An antibody Fv against an ArsR-type helix-turn-helix protein

The starting design is an antibody Fv that lies across two helices of its target and the loops beside them. The target is an HTH arsR-type domain-containing protein from unclassified Chloroflexota. All structures and binding outcomes described here come from computation rather than experiment.

Target sequence: MSTDEVIERYRAHADICKVLTDPKRLMVLDALRGGERSVGELAAALGIMLPNASQHLAVLRSAGLVDGRRVGTSVLYRLAEPGIVEACDIIHAIVERRLEARPPIPVASAAAPADPVTTAISEVTAS

Starting design: VH: EVQLQQSGAELVRPGALVKLSCKASGFTYTKVYIHWVKQRPEQGLEWIGWINRLNGMTIYDPRFRGKASITADTSSNTAYLQLSSLTSEDAAVYYCATGHPYRANLMAYWGQGTTLTVSA VL: DIQMTQSPSSLFASLGGKVTITCKASQDIRSYLAWFQHKPGKGPRLLIHYASKLQPGIPSRFSGSGSGRDYSFSISNLEPEDIATYYCLQYFNGFTFGGGTKLEIK

Structure prediction before any mutation:
Amino acid sequence: MSTDEVIERYRAHADICKVLTDPKRLMVLDALRGGERSVGELAAALGIMLPNASQHLAVLRSAGLVDGRRVGTSVLYRLAEPGIVEACDIIHAIVERRLEARPPIPVASAAAPADPVTTAISEVTAS
Amino acid sequence: EVQLQQSGAELVRPGALVKLSCKASGFTYTKVYIHWVKQRPEQGLEWIGWINRLNGMTIYDPRFRGKASITADTSSNTAYLQLSSLTSEDAAVYYCATGHPYRANLMAYWGQGTTLTVSA
Amino acid sequence: DIQMTQSPSSLFASLGGKVTITCKASQDIRSYLAWFQHKPGKGPRLLIHYASKLQPGIPSRFSGSGSGRDYSFSISNLEPEDIATYYCLQYFNGFTFGGGTKLEIK
């Protein structure tokens, strides 16, 4: 296998990972475990607007992670690759370990009455 | 370790409603799927449905839509199975189950079961 | 919905022997198949997932194989504690148990 062929395999892997970087798309994948759902059912379950749900499904379908089939006037979506939610479960377990180890997140982002200029430049996510 | 403790046996009348509980403990994260399974000796195991405790989302087997309602109370780590319009066909042992953190779909941990009797 | 046909419905076998149970799916389930042991008065016990992967703590005399629509489960060196009902479960799309196989040992 050439160096270019190896890189293309990693590029394909990275393209799937990019699809997984949106929290709502992760929730869509999660909602399709164990059964098929219409776009309306997904929108209602996730508390988002139909156009948003449709956009997420289009991205997932283009990446080959969901399939749609027409049933009467509706399209029912399902996981095309059920293994993707197993990968997400492993990642979720890592996230949960990190959250359990963290001290409670302060309600306000204010450090003690520290200089706001320095703090305002920094991201809240700085450790 | 994960433990599922189910509520005690129930004796109910036809047409009534019952609510069974499944208290979970030993979880290290918030995303937990609780399955409910019906077991009759002659009919085997039947998957009823499940709930995602993080967002309350449910899925039901079509045979149990209108019969079963699954809810959860995250503050008490308890899932509930409500069965309505009870008939003799609903008399069974009901199990709750949950998955391993890495494979949330698998029913790796099971409660002890709750026996439901329906009598005239 | 995916249908699961499990065979046989019951079995008699001898201690130390071997039995094989089969499940056939109505469509390709891509090895998303589990096997459970169920004894009266207890919750079912997960033995195998993904068609052939033993759960931790399950003896190696339990095995599973198959792909596509056709799956097999075997118990070798049968012991008295293997008296139980065994179920397959597909989890590719939804969750569907097979009809079960009651194993008795004479």
């Amino acid at each position: 296998m050439s160096t270019d062929e190896v890189i293309e395999r990693y590029r394909a892997h990275a393209d799937i990972c990019k699809v997984l970087t949106d929290p709502k798309r992760l929730m869509v994948l999660d909602a399709l475990r164990g059964g098929e759902r219409s776009v309306g059912e997904l929108a209602a379950a996730l508390g988002i607007m139909l156009p948003n749900a449709s956009q997420h499904l289009a991205v997932l379908r283009s990446a080959g992670l969901v399939d749609g089939r027409r049933v009467g006037t509706s399209v029912l979506y399902r996981l095309a690759e059920p293994g993707i939610v197993e990968a997400c479960d492993i990642i979720h377990a890592i996230v949960e370990r990190r959250l359990e180890a963290r001290p409670p997140i302060p309600v306000a982002s204010a450090a003690a009455p520290a200089d706001p200029v320095t703090t305002a430049i920094s991201e809240v996510t700085a450790s | 370790e994960v433990q599922l403790q189910q509520s005690g046996a129930e004796l109910v009348r036809p047409g009534a409603l019952v609510k069974l509980s499944c208290k979970a403990s030993g979880f290290t994260y918030t995303k937990v799927y609780i399955h409910w399974v019906k077991q009759r000796p002659e009919q085997g195991l039947e998957w009823i449905g499940w709930i995602n405790r993080l967002n309350g989302m449910t899925i039901y087997d079509p045979r149990f839509r209108g019969k079963a309602s699954i809810t959860a109370d995250t503050s008490s780590n308890t899932a509930y199975l409500q069965l309505s319009s009870l008939t003799s066909e609903d008399a069974a042992v009901y199990y709750c189950a949950t998955g391993h953190p890495y494979r949330a779909n698998l029913m790796a941990y099971w409660g002890q079961g709750t026996t439901l009797t329906v009598s005239a | 919905d995916i249908q699961m046909t499990q065979s046989p419905s019951s079995l008699f076998a001898s201690l130390g022997g071997k039995v094989t149970i089969t499940c056939k799916a109505s469509q390709d389930i891509r090895s998303y198949l589990a096997w459970f042991q169920h004894k009266p008065g207890k919750g079912p016990r997960l033995l195998i997932h993904y068609a052939s992967k033993l759960q931790p703590g399950i003896p190696s005399r339990f095995s599973g194989s198959g792909s596509g629509r056709d799956y097999s489960f075997s118990i070798s060196n049968l012991e008295p504690e293997d008296i139980a009902t065994y179920y397959c479960l597909q989890y590719f799309n939804g969750f569907t148990f097979g009809g079960g196989t009651k194993l008795e040992i004479k």

Antibody residues carry H: or L: for the heavy or light chain and are numbered sequentially along each chain. Target residues have no prefix.

The heavy chain covers most of the site. CDR-H1 reaches D30, R33, D89, H92 and E96, CDR-H2 lies along the stretch from D30 to R37, and CDR-H3 meets R33 and the helix bearing D89, I90 and A93. The light chain sits over A80 to G83. Each mutant is compared with the parent sequence, the best design up to that point, and replaces it only if predicted binding improves.

The first mutant is H:Y102H, in CDR-H3, where the tyrosine rests against I90 and A93. Predicted binding is essentially unchanged, and the starting design remains the parent. The smaller histidine keeps I90 and lets go of A93, which suggests that the latter contact adds little.

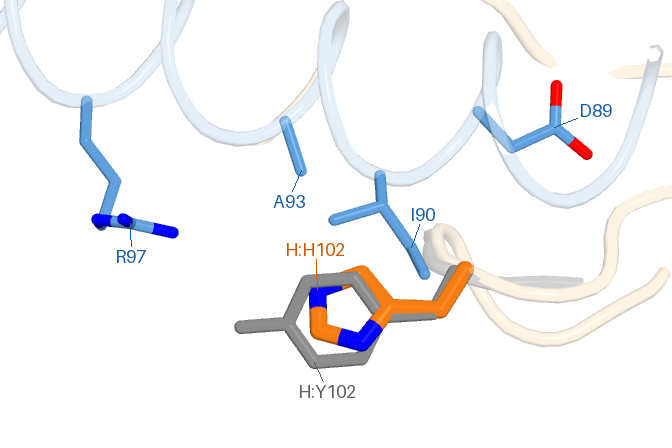
H:Y102H near target D89, I90, A93 and R97, with the old side chain gray, the new one orange and target residues blue. Here and below, any dashes link polar atoms that lie close in one sampled model; the text counts only contacts that most of the models share.

H:Y102H/L:F92P pairs that mutation with one in CDR-L3, where the phenylalanine lies on P82. Predicted binding is stronger, and both mutations enter the parent sequence. The pose shifts: L:P92 still touches P82 but also forms a backbone hydrogen bond with G34, while L:N93 bonds to the backbone of L79. Since the histidine alone makes no difference, the proline is the likely cause, perhaps because its ring holds the loop in a shape suited to these bonds.

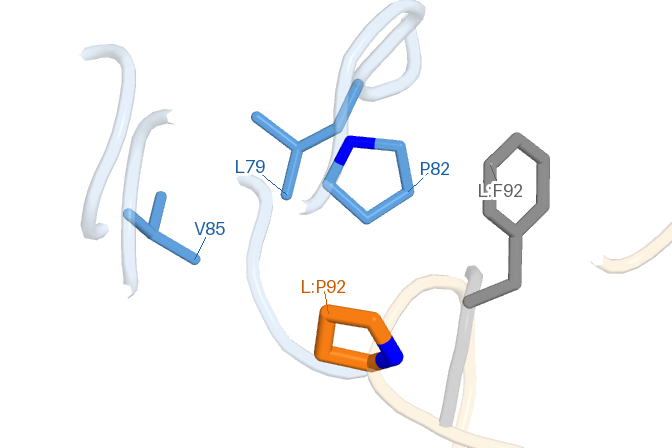
L:F92P with target L79, P82 and V85, the old binder superimposed on the new pose.

L:P92A/L:F95L alters that proline, with its G34 and P82 contacts, and a phenylalanine that sits against G34. This mutant has weaker predicted binding. The Fv moves, the alanine only grazes P82, the leucine only grazes R33, and the hydrogen bonds from CDR-L3 to G34 and L79 disappear. A looser fit of the loop is plausible, though either mutation could be responsible.

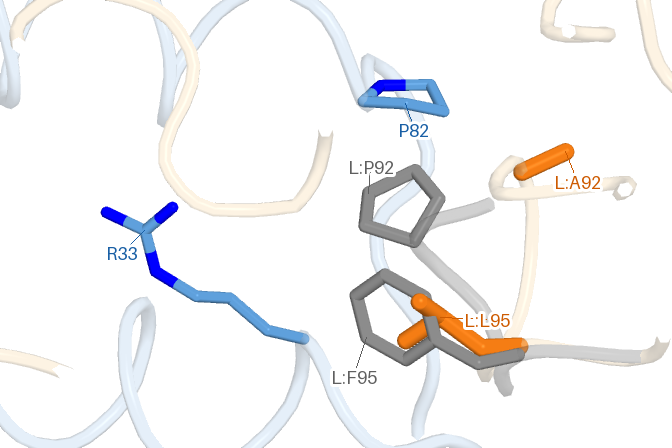
L:P92A/L:F95L with target R33 and P82, the old binder superimposed on the new pose.

In H:K31Y/L:F95L, the same phenylalanine on G34 is changed along with a CDR-H1 lysine that has no stable contact in the current pose. Predicted binding is weaker. The pose shifts, the tyrosine finds no lasting partner, and the leucine hardly reaches G34. The shared L:F95L casts suspicion on the loss of a flat ring against glycine, but that mutation is never tested alone.

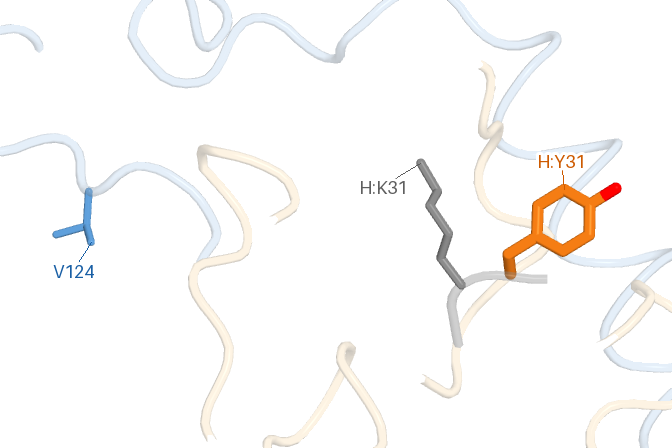
H:K31Y, shown with target V124.

H:Y33F removes the hydroxyl from a CDR-H1 tyrosine that leans on R33. Predicted binding becomes stronger, and the mutation is kept. The phenylalanine lies against both D30 and R33. The tyrosine's hydrogen bonds to these residues in the starting design were already absent from the parent, so the hydroxyl may have been paying the cost of leaving water for little return.

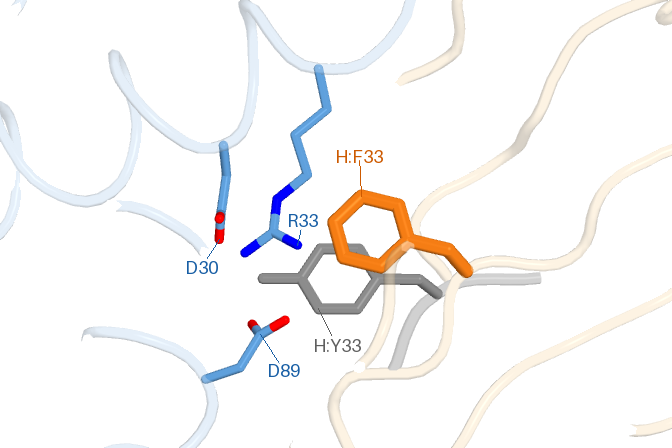
H:Y33F with target D30, R33 and D89.

H:N52L, in CDR-H2, replaces an asparagine that by now only brushes D30. The result is stronger predicted binding, and this becomes the parent sequence. Leucine touches D30 just as lightly, so its own contacts do not explain the gain. The loop around it adjusts, with H:M57 settling against D30 and the backbone hydrogen bond to R37 passing from H:T58 to H:Y60.

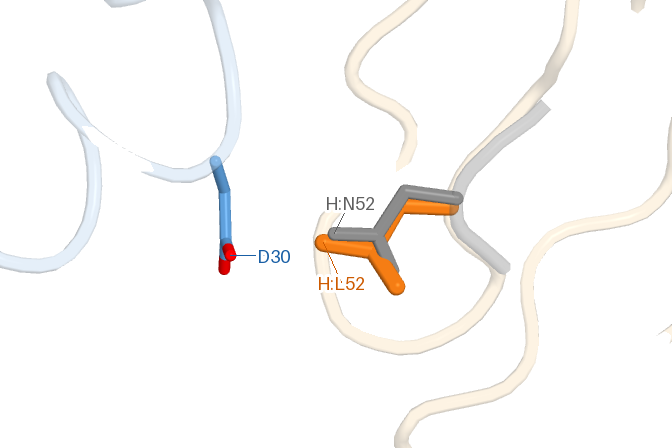
H:N52L beside target D30.

H:M57Y changes that methionine, which nestles among D30, A31 and A45. Predicted binding is much weaker. The tyrosine keeps both alanines but loses D30, while H:W50 and H:I59 come off A31 and H:Y60 releases R37. A rigid ring probably cannot follow this surface as a flexible methionine does, and so displaces its neighbours.

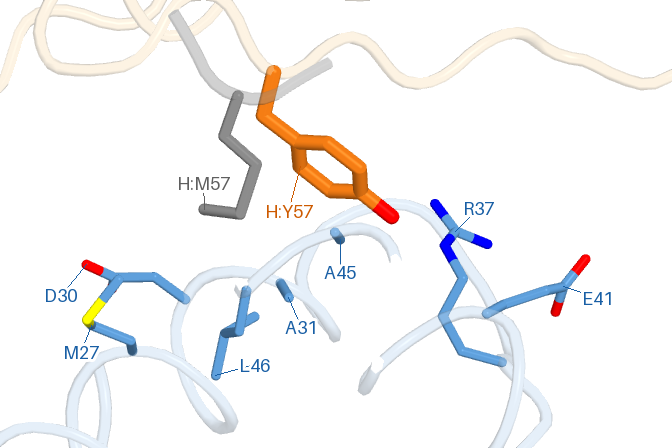
H:M57Y among target M27, D30, A31, R37, A45 and L46.

H:T30V/L:P92R replaces a threonine that hydrogen-bonds to E96 through both side chain and backbone, together with the proline at G34 and P82. Here predicted binding is far weaker. Valine, similar in shape but without a hydroxyl, scarcely touches E96. Arginine retains P82 and bonds to the L79 backbone, but loses the G34 bond and brings its positive charge close to R78. Either mutation could account for the decline.

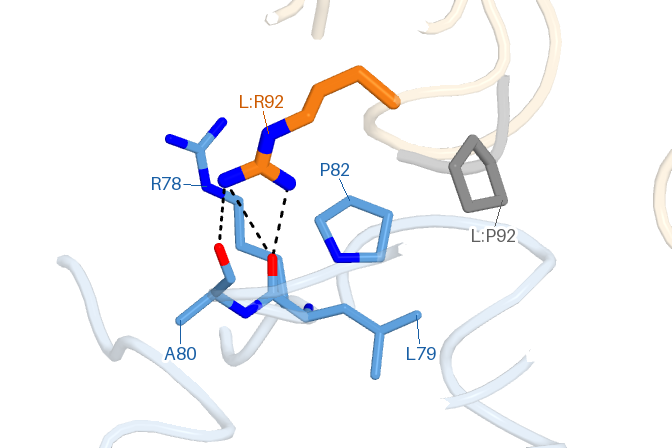
L:P92R with target R78, L79, A80 and P82, the old binder superimposed on the new pose.

H:F33Y/L:P92F restores two starting residues, in place of the phenylalanine on D30 and R33 and the proline on G34 and P82. Predicted binding is much weaker than the parent's. The tyrosine hydrogen-bonds to D30 and R33, but L:F92 touches only P82, and CDR-L3 loses its backbone bond to G34 and its hold on L79. This agrees with the earlier gains at both positions, without showing how the loss is divided.

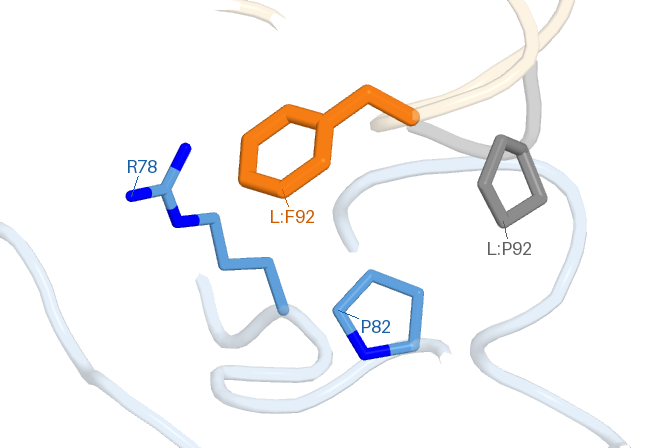
L:P92F with target R78 and P82, the old binder superimposed on the new pose.

L:R30S, in CDR-L1, replaces an arginine that forms a salt bridge with E81 and a hydrogen bond to the A80 backbone. Predicted binding stays about the same, and the parent is retained. Serine makes no persistent contact. The arginine's interactions may be worth little because water competes well for such groups at the edge of an interface.

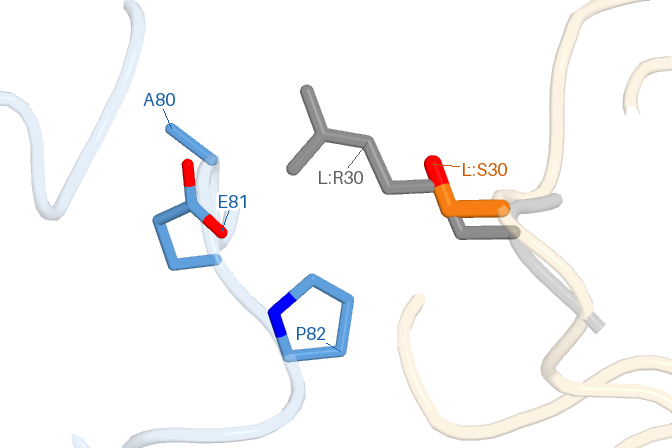
L:R30S near target A80, E81 and P82.

L:N93D puts a charge on the CDR-L3 residue that lies against L79 and hydrogen-bonds to its backbone. Predicted binding is far weaker. The aspartate forms a salt bridge with R78 but abandons L79. An asparagine amide can donate a hydrogen bond to a backbone carbonyl and a carboxylate cannot, which may explain why the new ion pair is a poor exchange.

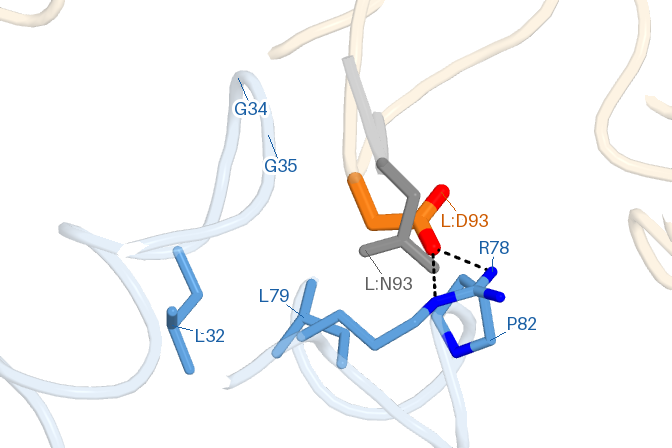
L:N93D with target L32, G34, G35, R78, L79 and P82.

L:N93H tests a ring in place of the same L79-bound asparagine. It gives weaker predicted binding. Histidine rests on R78 and also loses L79, and several heavy-chain contacts with A31, G34 and R37 lapse. Although histidine can donate a hydrogen bond, it seems to lack the shape for this one.

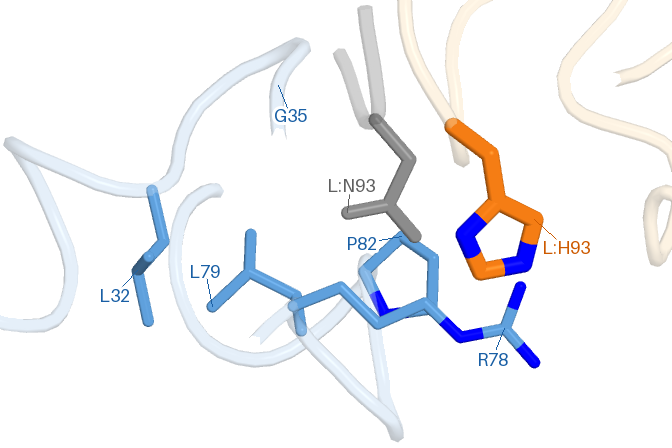
L:N93H with target L32, G35, R78, L79 and P82.

L:R30T/L:P92T changes the arginine at A80 and E81 and the proline at G34 and P82. Much weaker predicted binding follows. L:T30 has no stable partner, L:T92 merely skims R78 and P82, the G34 backbone bond is gone, and H:W50 leaves R33. Because serine is tolerated at L:30, the loss of proline is the likelier cause, though neither threonine is tested alone.

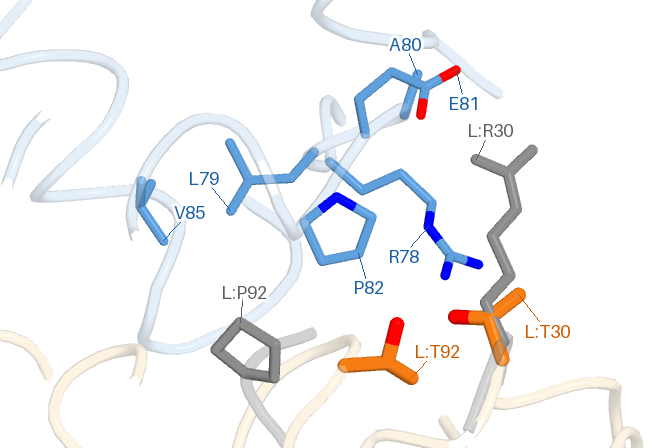
L:R30T/L:P92T with target R78, L79, A80, E81, P82 and V85.

H:F33Y/H:P101E alters the phenylalanine on D30 and R33 and a CDR-H3 proline in faint contact with D89. For this pair, predicted binding is weaker. The tyrosine hydrogen-bonds to D30 and R33, and the glutamate lies against A93. The result fits a preference for phenylalanine even when the hydroxyl finds partners, but an added negative charge beside an acidic helix could also contribute.

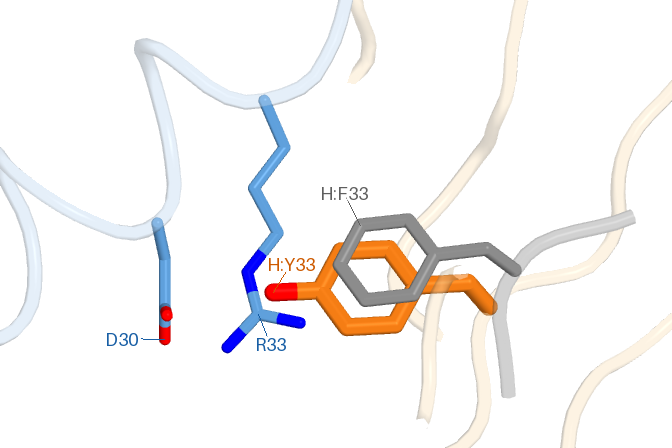
H:F33Y with target D30 and R33.

H:W50N replaces a CDR-H2 tryptophan that covers D30, A31 and R33 and hydrogen-bonds to the R33 backbone. Predicted binding is far weaker. Asparagine only just reaches R33, while H:F33 loses D30 and H:I59 loses A31. The indole appears to provide a broad surface, a well-placed donor and support for its neighbours, which a small amide cannot supply together.

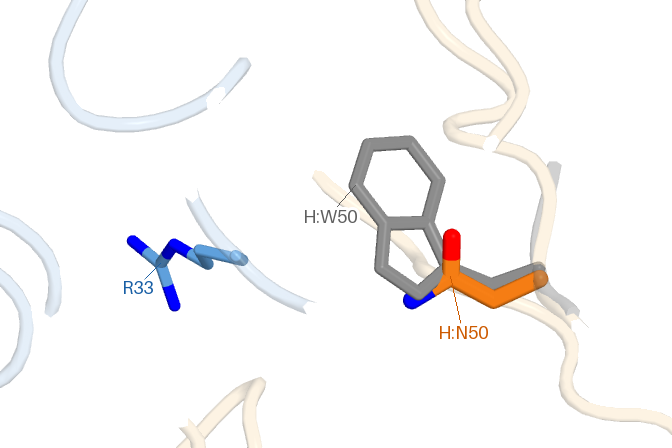
H:W50N with target R33, the old binder superimposed on the new pose.

H:N105S/L:G94F changes a CDR-H3 asparagine hydrogen-bonded to R33 and a CDR-L3 glycine that lightly touches G34 and G35. Predicted binding is stronger, and both mutations join the parent sequence. Serine preserves the bond to R33, and phenylalanine spreads over G35, E36 and R78, although the heavy chain gives up some contact with D30 and A31. The new aromatic surface is an attractive explanation, but the two effects are not separated.

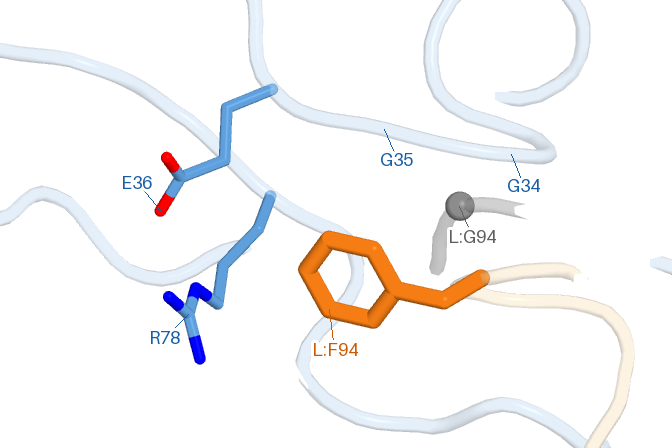
L:G94F with target G34, G35, E36 and R78.

H:K31Q removes the charge from a lysine that, in this parent, forms salt bridges with D30 and D89 and lies against H92, close to the like-charged R33. Predicted binding is weaker. Glutamine hydrogen-bonds to D30 and H92 but loses D89, and contacts elsewhere with E86, I90 and E96 fall away. A positive charge between the two aspartates seems to be worth more than neutral hydrogen bonds, despite the nearby arginine.

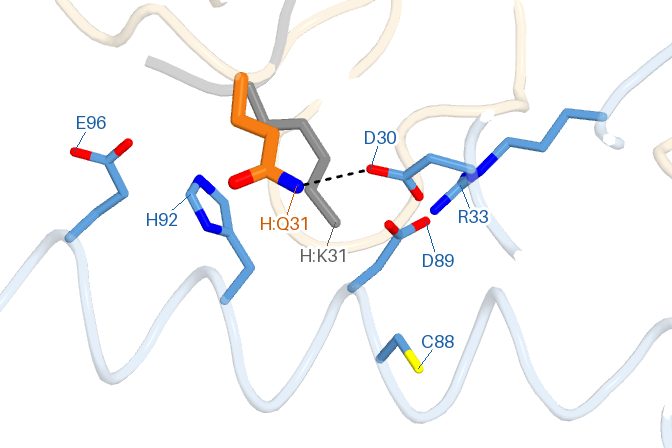
H:K31Q with target D30, R33, C88, D89, H92 and E96.

The best design overall is H:Y33F/H:N52L/H:Y102H/H:N105S/L:F92P/L:G94F. Its predicted binding is much stronger than that of the starting design, and its interface is modelled with confidence.

Final design: VH: EVQLQQSGAELVRPGALVKLSCKASGFTYTKVFIHWVKQRPEQGLEWIGWILRLNGMTIYDPRFRGKASITADTSSNTAYLQLSSLTSEDAAVYYCATGHPHRASLMAYWGQGTTLTVSA VL: DIQMTQSPSSLFASLGGKVTITCKASQDIRSYLAWFQHKPGKGPRLLIHYASKLQPGIPSRFSGSGSGRDYSFSISNLEPEDIATYYCLQYPNFFTFGGGTKLEIK

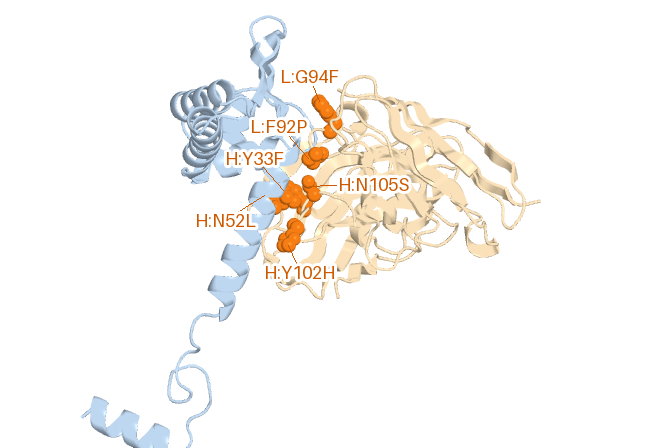
The final complex, with the target pale blue, the binder pale orange and side chains that differ from the start as orange spheres.

The predictions favor a binder that fits closely around target D30 to R37 and engages exposed backbone. Around D30, A31 and R33 they favor tryptophan at H:50, phenylalanine at H:33, flexible methionine at H:57 and, for reasons less clear, leucine at H:52. In CDR-L3 they favor proline at L:92, against G34 and P82, and a neutral asparagine at L:93, beside L79. Phenylalanines at L:94 and L:95, serine at H:105 and the H:T30 hydroxyl at E96 belong to the preferred interface too, though the evidence for each comes from paired mutations.

Charge appears useful where H:K31 sits between D30 and D89, whereas the salt bridge from L:R30 to E81 looks dispensable and H:102 accepts either histidine or tyrosine. The predictions argue against shrinking H:W50, putting tyrosine at H:57, neutralizing H:K31, replacing L:P92, or trading the hold of L:N93 on L79 for a contact with R78.